Reading a nanobody interface on a Pontibacter ferredoxin

A glutamate on one of the target's helices stands out at this site, with the binder's CDR2 loop both resting against it and hydrogen bonding to it. The target is a (2Fe-2S) ferredoxin domain-containing protein from Pontibacter, and the binder is a 121-residue nanobody.

Target sequence: MSKSFNTPDKVIYVCTGSKCKKKGGKDLGKMFRGMIKELGLKGQVEVVKTDCTDRCDYAPVICMQPDNFWVAQTDEAKAKEAFETHVLRATPKEEPR

Starting nanobody: QVQLVESGGGVVQPGRSLRLSCAASGFTSGLPYMGWYRQAPGKQRELVARIYILSGSTNYADSVKGRFTISRDNSKNTMYLQMNSLKPEDTAVYYCAAREVSTYDNAKIYWGQGTQVTVSS

Backbone model:
Amino acid sequence: MSKSFNTPDKVIYVCTGSKCKKKGGKDLGKMFRGMIKELGLKGQVEVVKTDCTDRCDYAPVICMQPDNFWVAQTDEAKAKEAFETHVLRATPKEEPR
Amino acid sequence: QVQLVESGGGVVQPGRSLRLSCAASGFTSGLPYMGWYRQAPGKQRELVARIYILSGSTNYADSVKGRFTISRDNSKNTMYLQMNSLKPEDTAVYYCAAREVSTYDNAKIYWGQGTQVTVSS
């Protein structure tokens, strides 16, 4: 009998190591989960909390996968734009520029 | 199925303004991307302006920067294009476009029927 688990299309890594947590990493994770729920993306997009990524001076840090796009000193505006660009792929491929 | 209905096109003199509207319906999850495209006779369809729902981020074609403003009323699922200082070269059929929520690059783009904008003396 084979076993499997759900594999999302996209993963958002949110650092919750001590410095990132103190600078708002937990709130970013909460925001992403809210957006995922509101957009009906549960199971397709998942937030994964990470321990320290050795980037403490750049806290809070997130990473969008599979694009491997990292964001330093992440605020809400940066997080939302990264989400639209690298998770939702909102810009059509055919858009000029 | 997503449906987009444009309105607000017409014939105006150079230097005047028009406001286009696009009403969206039939979507199930949301429309994270909406935009205005235009096509003049004998030319390819080109992006005029687009807006993202979450960040509010906008992008404009160089030819319309400073003259056109895209906006969105999420409570009515309606997008607008305020077109100021219109020029004869803005003459085209203007199309509303939208993309439904997806995690893939090739998600379907939905198009409206188009509304004619004519700028001539």
């Amino acid at each position: 009998m084979s076993k499997s688990f759900n594999t999302p299309d996209k993963v958002i890594y949110v650092c919750t190591g001590s410095k990132c947590k103190k600078k708002g990493g937990k709130d970013l994770g909460k925001m992403f989960r809210g957006m995922i729920k509101e957009l009906g993306l549960k199971g397709q997009v998942e937030v994964v909390k990470t321990d320290c990524t050795d980037r403490c001076d750049y806290a809070p840090v997130i990473c969008m996968q599979p694009d491997n796009f990292w964001v330093a000193q992440t605020d809400e505006a940066k997080a939302k734009e990264a989400f639209e660009t690298h998770v939702l792929r909102a810009t059509p491929k055919e858009e000029p520029r | 199925q997503v449906q987009l209905v444009e309105s607000g096109g017409g014939v105006v003199q150079p230097g005047r303004s028009l406001r286009l509207s696009c009403a969206a319906s039939g979507f199930t999850s949301g429309l994270p991307y909406m935009g205005w495209y235009r096509q003049a006779p004998g030319k390819q369809r080109e992006l005029v302006a687009r807006i993202y729902i979450l960040s509010g981020s906008t992008n404009y074609a160089d030819s319309v920067k400073g003259r056109f403003t895209i906006s969105r009323d999420n409570s009515k699922n309606t997008m607008y294009l305020q077109m100021n200082s219109l020029k004869p070269e803005d003459t085209a059929v203007y199309y509303c476009a939208a993309r439904e929520v997806s995690t893939y690059d090739n998600a379907k783009i939905y198009w409206g029927q188009g509304t004619q904008v004519t700028v001539s003396s």

Every structure and change in binding here comes from computer prediction, not from lab measurement. Numbering runs sequentially along each chain and follows no antibody scheme. Mutated residues belong to the binder, and the partners they touch belong to the target. Each variant is compared with the template, the best design so far, and its mutations carry forward only if it ranks higher.

1. This variant puts lysine in place of Arg50, which touches the target's Glu95, and isoleucine in place of Arg99, which hydrogen bonds to the backbone of Arg89 and Thr91. The prediction is a large loss in affinity, with no reliable binding pose. Isoleucine has no side-chain donor for those bonds, a plausible cause, though the shorter lysine may contribute.

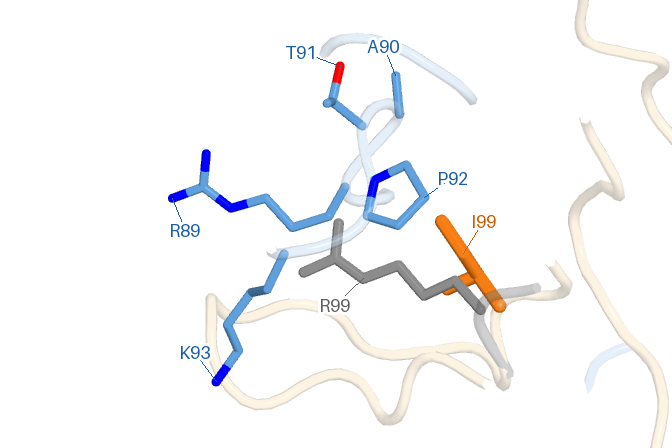
Isoleucine in place of Arg99, with the old side chain gray, the new one orange and target residues Arg89 through Lys93 blue. Each close-up shows one of several predicted models, with close polar atoms joined by dashes; the text counts only contacts that most of the models share.

2. Histidine goes in place of Leu54, which nestles against Met35, Phe83 and Glu84, and tyrosine in place of Ser55, which hydrogen bonds to that same helical glutamate. Carrying both, the binder is predicted to bind far worse than the template. Its placement is uncertain, but two rings may crowd a turn that lies close to the helix.

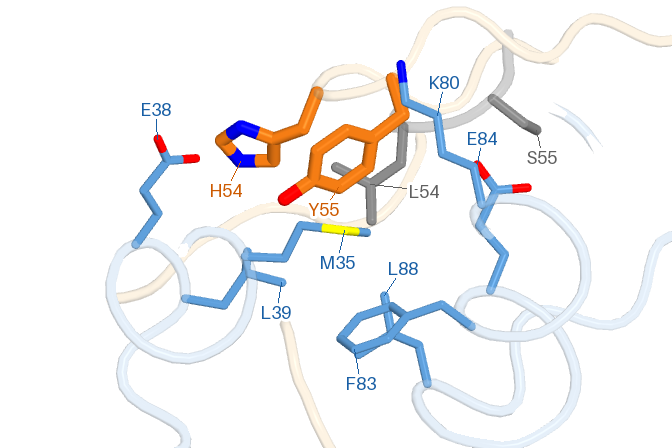
Histidine and tyrosine in place of Leu54 and Ser55, near the target's Met35, Phe83 and Glu84.

3. Leucine comes in place of Tyr33, which lies along Ala90 to Pro92 and bonds to Glu95, and arginine in place of Tyr52, which touches Glu84 and Ala90 and bonds to Thr91. Modelled binding worsens. No dependable pose emerges, though flat rings plausibly cover this target loop better.

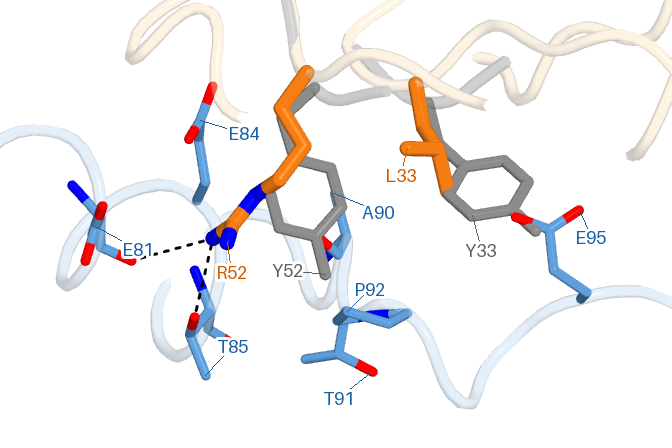
Leucine and arginine in place of Tyr33 and Tyr52, beside the target's Glu84, Ala90 and Glu95.

4. Here serine stands in place of Tyr33, the ring against Pro92, and glycine in place of Ser102, which only grazes Val87 to Arg89. According to the prediction, this variant binds far worse than the template. Its contacts are unresolved, but serine offers little packing surface and glycine may loosen CDR3.

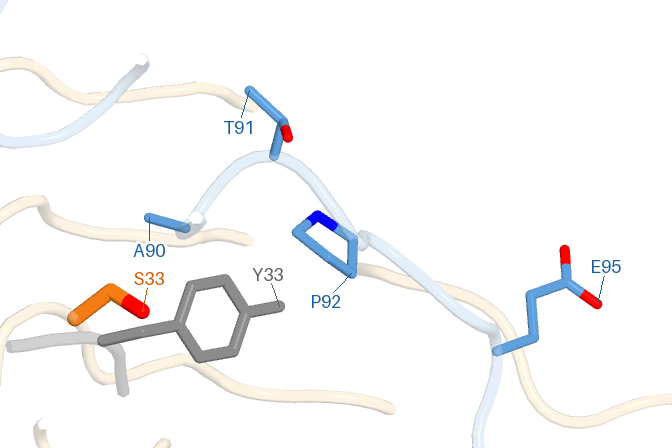
Serine in place of Tyr33, with the target's Ala90, Thr91, Pro92 and Glu95.

5. Asparagine in place of Leu54, the neighbor of Met35 and Phe83, is paired with leucine in place of the lightly engaged Ser102. The computed effect on binding is strongly unfavorable, and the pose is unsettled. Asparagine is close to leucine in size, so its polarity may be a problem on this greasy patch.

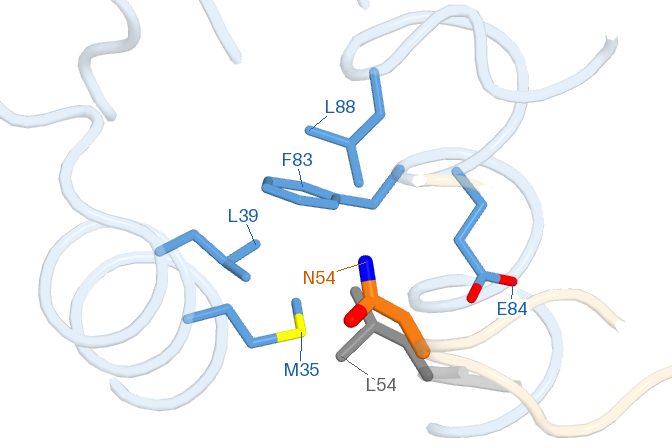
Asparagine in place of Leu54, laid onto the template's pose near the target's Met35, Leu39 and Phe83.

6. Phenylalanine in place of Tyr52 removes the hydroxyl near Thr91, and proline goes in place of Thr103, which bonds to Asp9 and, through a backbone hydrogen bond, to Lys10. Predicted affinity falls sharply, leaving no trustworthy pose. Proline has neither a hydroxyl nor an amide hydrogen, which could undo that pairing.

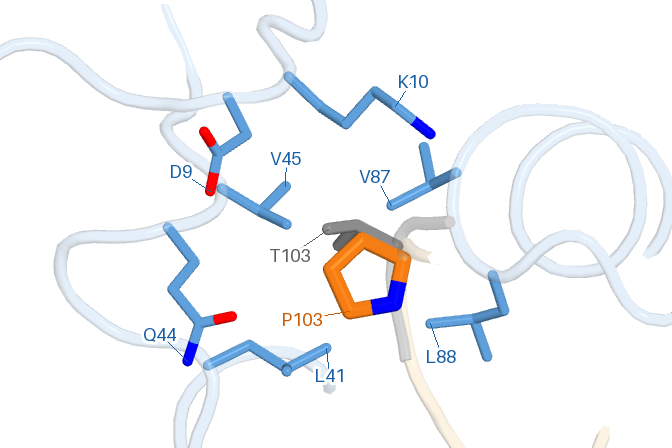
Proline in place of Thr103, beside the target's Asp9 and Lys10.

7. This variant has phenylalanine in place of Leu54, next to Met35 and Phe83, and histidine in place of Arg99, which holds the target's backbone around Ala90. It shows a predicted loss in affinity. The geometry is uncertain, but phenylalanine may be the wrong shape despite being hydrophobic, and histidine lacks arginine's reach.

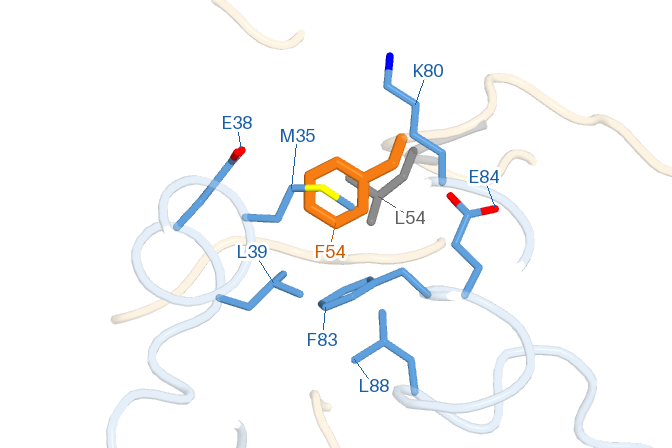
Phenylalanine in place of Leu54, among the target's Met35, Leu39, Phe83 and Glu84.

8. Aspartate goes in place of Asn59, which skims Glu95, and phenylalanine in place of Thr103, the partner of Asp9. With these, the binder is expected to bind far worse, and it finds no clear pose. Repulsion from Glu95 and a lost bond to Asp9 are both candidate causes.

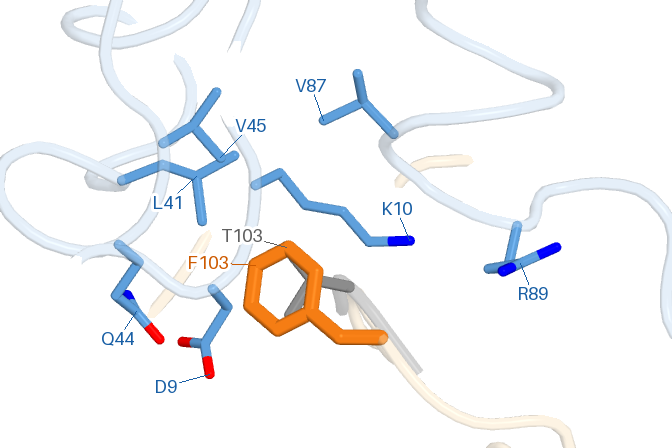
Phenylalanine in place of Thr103, near the target's Asp9, Lys10 and Leu41.

9. Proline comes in place of Gly30, which has no lasting target contact, and phenylalanine in place of Tyr52, the ring on Glu84 and Ala90. Modelled binding improves, and this variant becomes the template. Pro30 meets the target's Leu39, while Phe52 keeps its packing, adds Glu81 and gives up the Thr91 bond. The binder's Arg99 also reaches Pro92. Proline may help by stiffening CDR1 and covering a hydrophobic spot, though neither mutation is tested alone.

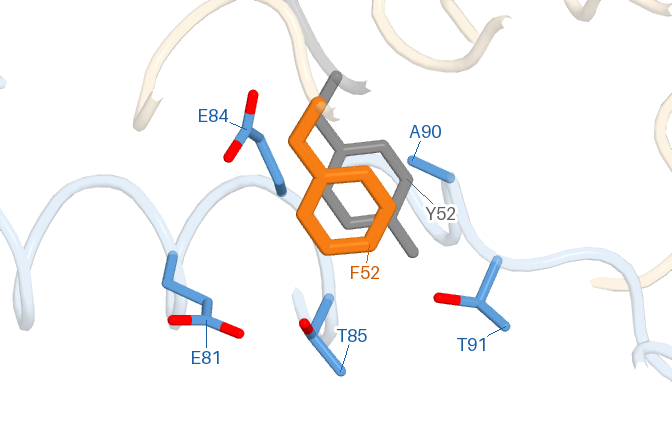
Phenylalanine in place of Tyr52, with the target's Glu81, Glu84, Ala90 and Thr91.

10. Valine stands in place of Ile53, which makes a backbone hydrogen bond to Glu84, and arginine in place of Ser102, at the fringe of Val87 to Arg89. The prediction has this variant binding far worse. Both positions keep their contacts, and the binder's Thr103 slips off Lys10, which hardly explains so large a drop.

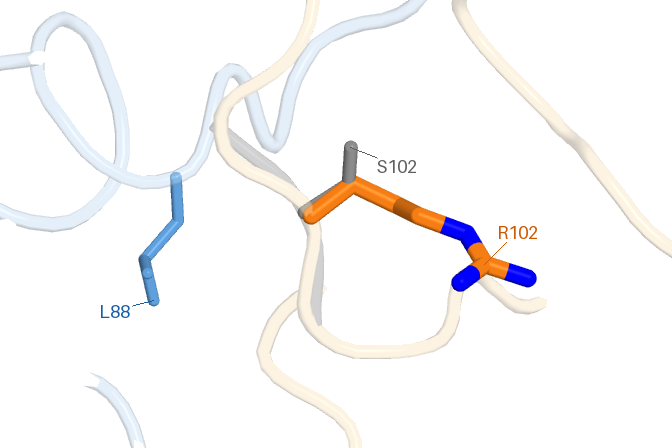
Arginine in place of Ser102, beside the target's Leu88.

11. Alanine in place of Pro32, which rests on Leu88, accompanies serine in place of Tyr104, now only brushing Asp9 and Arg89. The computed effect on binding is favorable, and both join the template. Neither new residue makes much contact. Elsewhere the binder's Gln44 bonds to Arg97, Arg50 meets Pro92 and Val101 meets Leu88, while Tyr33 and Ile53 lose hydrogen bonds. Smaller side chains may let the whole nanobody settle differently.

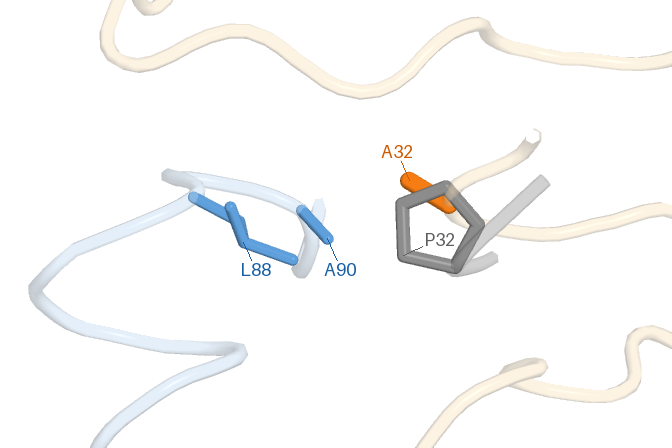
Alanine in place of Pro32, near the target's Leu88 and Ala90.

12. Arginine goes in place of both Pro30, which touches Leu39, and Leu54, which contacts Met35, Lys80, Phe83 and Glu84. Predicted affinity falls steeply relative to the template, with no credible pose. Long, charged side chains probably suit this largely hydrophobic surface poorly.

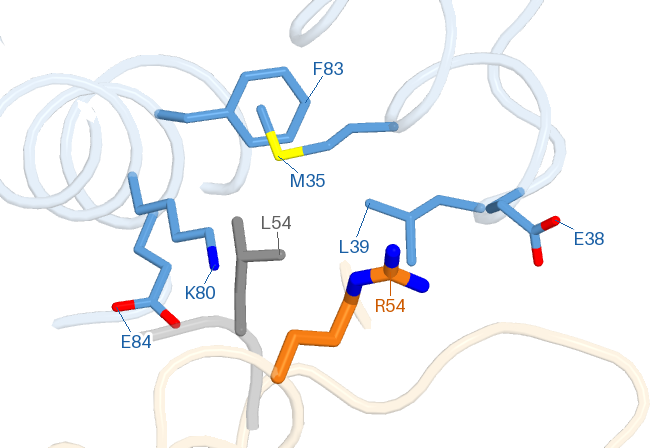
Arginine in place of Leu54, laid onto the template's pose near the target's Met35, Lys80 and Phe83.

13. This variant puts lysine in place of Pro30, on Leu39, and valine in place of Thr103, which bonds to Asp9. The result is a large predicted loss in affinity. Lys30 keeps Leu39 and gains a salt bridge to Glu38, while Val103 packs against Asp9 without bonding. The binder's Leu54 also loses Met35, and its Tyr37 loses a bond to Glu95. Valine nearly matches threonine's shape, so the missing hydroxyl is a suspect, as is the lost proline.

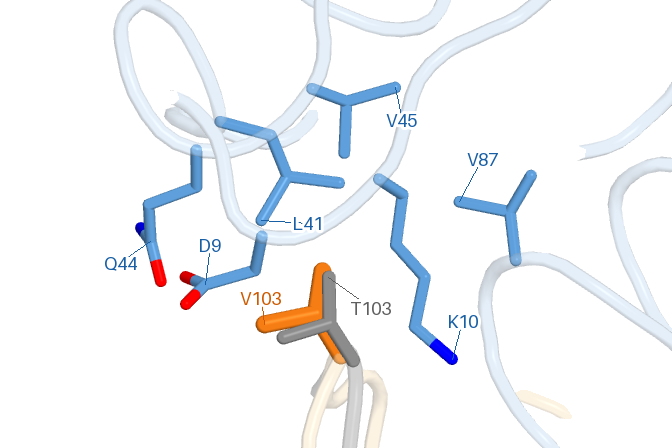
Valine in place of Thr103, with the target's Asp9, Lys10 and Gln44.

14. Serine comes in place of Phe52, which covers Glu84, Ala90 and Thr91, and leucine in place of Thr103, beside Asp9 and Lys10. Carrying these, the binder is predicted to bind far worse. Ser52 scarcely reaches Glu84. Leu103 spreads onto the target's Leu41, Gln44, Val45 and Val87, but that extra packing apparently cannot repay the loss of a ring and a hydrogen bond.

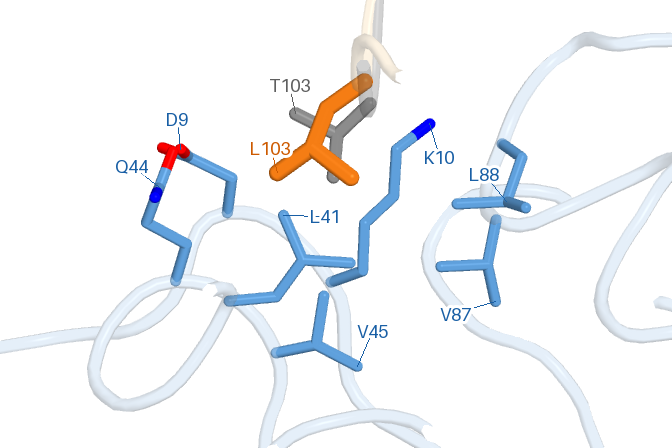
Leucine in place of Thr103, among the target's Asp9, Leu41, Val45 and Val87.

15. Asparagine goes in place of Asp105, which forms a salt bridge with Arg89, and arginine in place of Ile109, in glancing contact with Pro96. Modelled binding worsens greatly. Asn105 all but lets go of Arg89, Arg109 pairs with Glu95, and the binder's Tyr37 and Leu47 lose packing nearby. The new salt bridge seems a poor trade for the old one and may disturb the framework contacts.

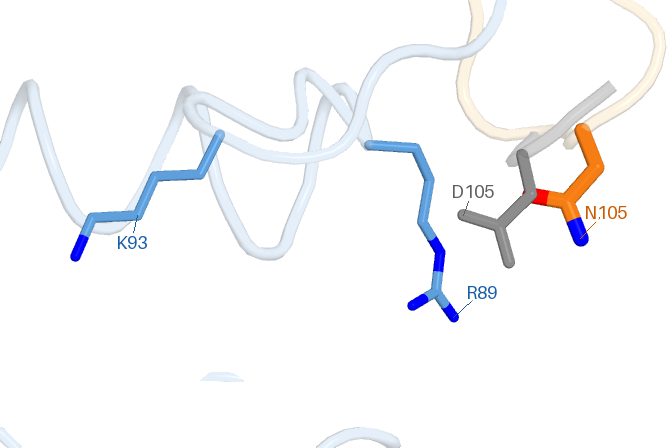
Asparagine in place of Asp105, near the target's Arg89 and Lys93.

16. Arginine stands in place of Phe52, the ring over Glu84 and Ala90, and tyrosine in place of Arg99, now bonded to the backbone of Leu88 and Arg89. By the prediction, this variant binds far worse and cannot be placed reliably. It probably sacrifices both ring packing and arginine's hold on backbone carbonyls.

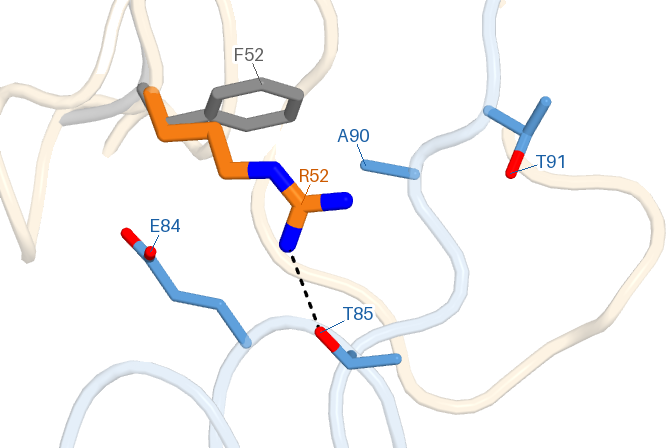
Arginine in place of Phe52, beside the target's Glu84, Ala90 and Thr91.

17. Methionine in place of Tyr33, which lies on Ala90 and Pro92, comes with tyrosine in place of Thr103, the partner of Asp9. The computed effect on binding is heavily unfavorable, and the pose is ambiguous. Methionine lacks a flat face for Pro92, and tyrosine's hydroxyl likely sits too far out to mimic threonine's.

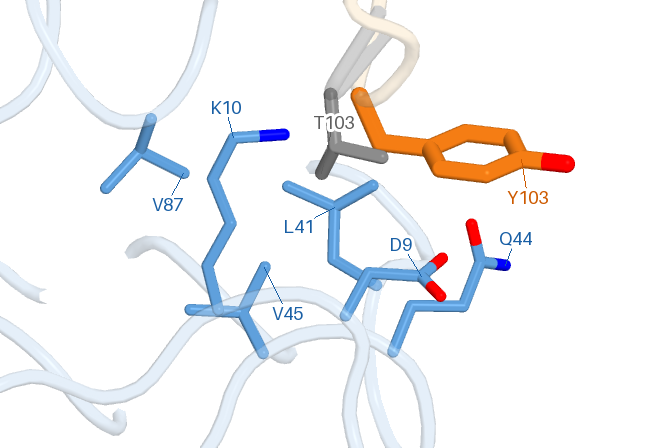
Tyrosine in place of Thr103, near the target's Asp9, Lys10 and Gln44.

18. Tyrosine goes in place of both Phe52, on Glu84, Ala90 and Thr91, and Ile53, which now hardly meets Glu84. Predicted affinity rises, making this the template. Tyr52 hydrogen bonds to the backbone of Ala90, while Tyr53 bonds to Glu38 and leans on Leu39. The binder's Leu54 gains Leu39 and Trp111 gains Arg97, though Val101 loses Leu88. Each tyrosine combines packing with a polar contact, so either could account for the gain.

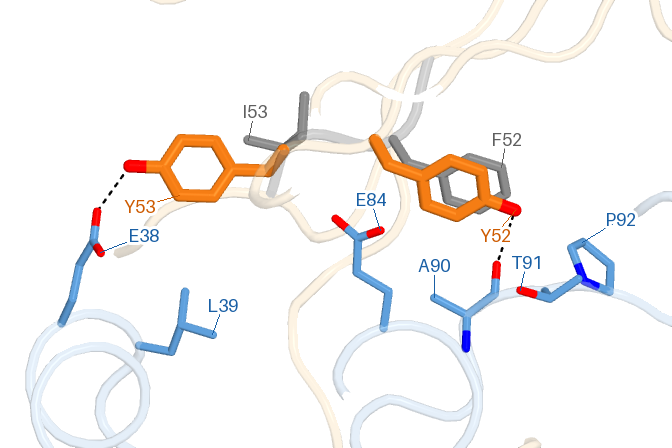
Tyrosines in place of Phe52 and Ile53, with the target's Glu38, Leu39, Glu84 and Ala90.

19. This variant has asparagine in place of Leu54, which sits among Met35, Leu39 and Phe83, and threonine in place of Ser55, bonded to Glu84. The prediction is a large loss in affinity, without a firm pose. A polar amide on the hydrophobic patch is again a likely cost, and threonine's methyl may crowd the turn.

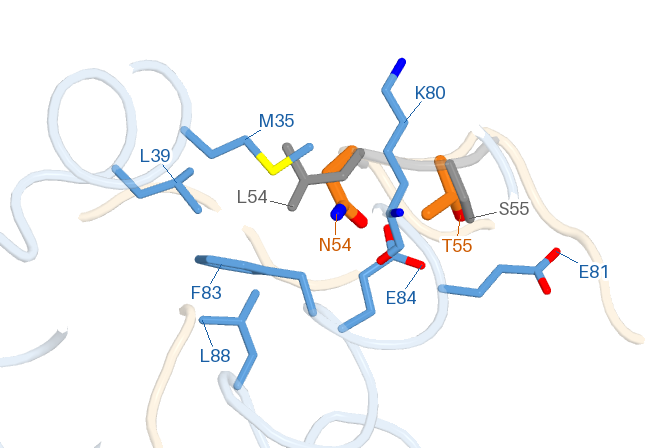
Asparagine and threonine in place of Leu54 and Ser55, laid onto the template's pose near the target's Met35, Phe83 and Glu84.

The best design overall is variant 18, which has a confidently modelled interface and is predicted to bind far better than the start. It differs by Pro30, Ala32, Tyr53 and Ser104, with position 52 back at tyrosine.

Final nanobody: QVQLVESGGGVVQPGRSLRLSCAASGFTSPLAYMGWYRQAPGKQRELVARIYYLSGSTNYADSVKGRFTISRDNSKNTMYLQMNSLKPEDTAVYYCAAREVSTSDNAKIYWGQGTQVTVSS

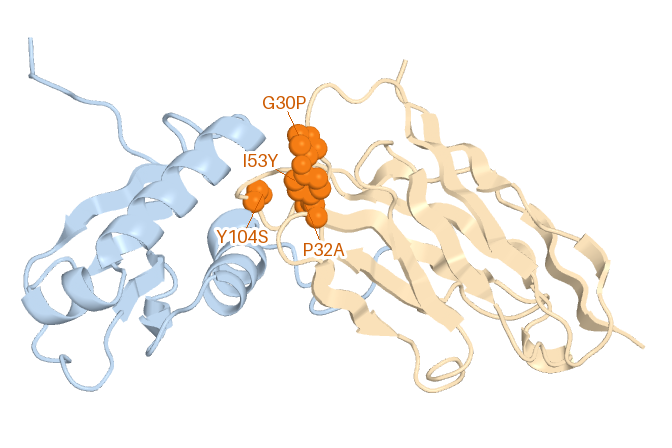
The final complex, with the target pale blue, the binder pale orange and side chains that differ from the start as orange spheres.

What does this target want? Mutations always come in pairs here, so preferences at single positions are inferences. On the target's helices, the predictions favor leucine at binder position 54 against Met35, Leu39 and Phe83, with a small serine at 55 bonding to Glu84. Proline at 30 and tyrosine at 53 extend that coverage over Leu39, and the tyrosine also reaches Glu38.

Along the target's loop from Arg89 to Arg97, they favor tyrosine at 33, tyrosine or phenylalanine at 52, and arginine at 99 to bond to the backbone. The binder's Asp105 and Arg50 supply salt bridges to Arg89 and Glu95, and its framework residues Tyr37, Gln44, Leu47 and Trp111 hold the tail. Threonine at 103 suits the target's Asp9, while positions 32 and 104 can be small.

The predictions argue against polar or bulky replacements at 54, giving up the rings at 33 and 52, replacing Arg99, and trading the hydrogen bond of Thr103 for more hydrophobic surface. Every variant that introduces an arginine or lysine also ranks lower, even when it forms a new salt bridge.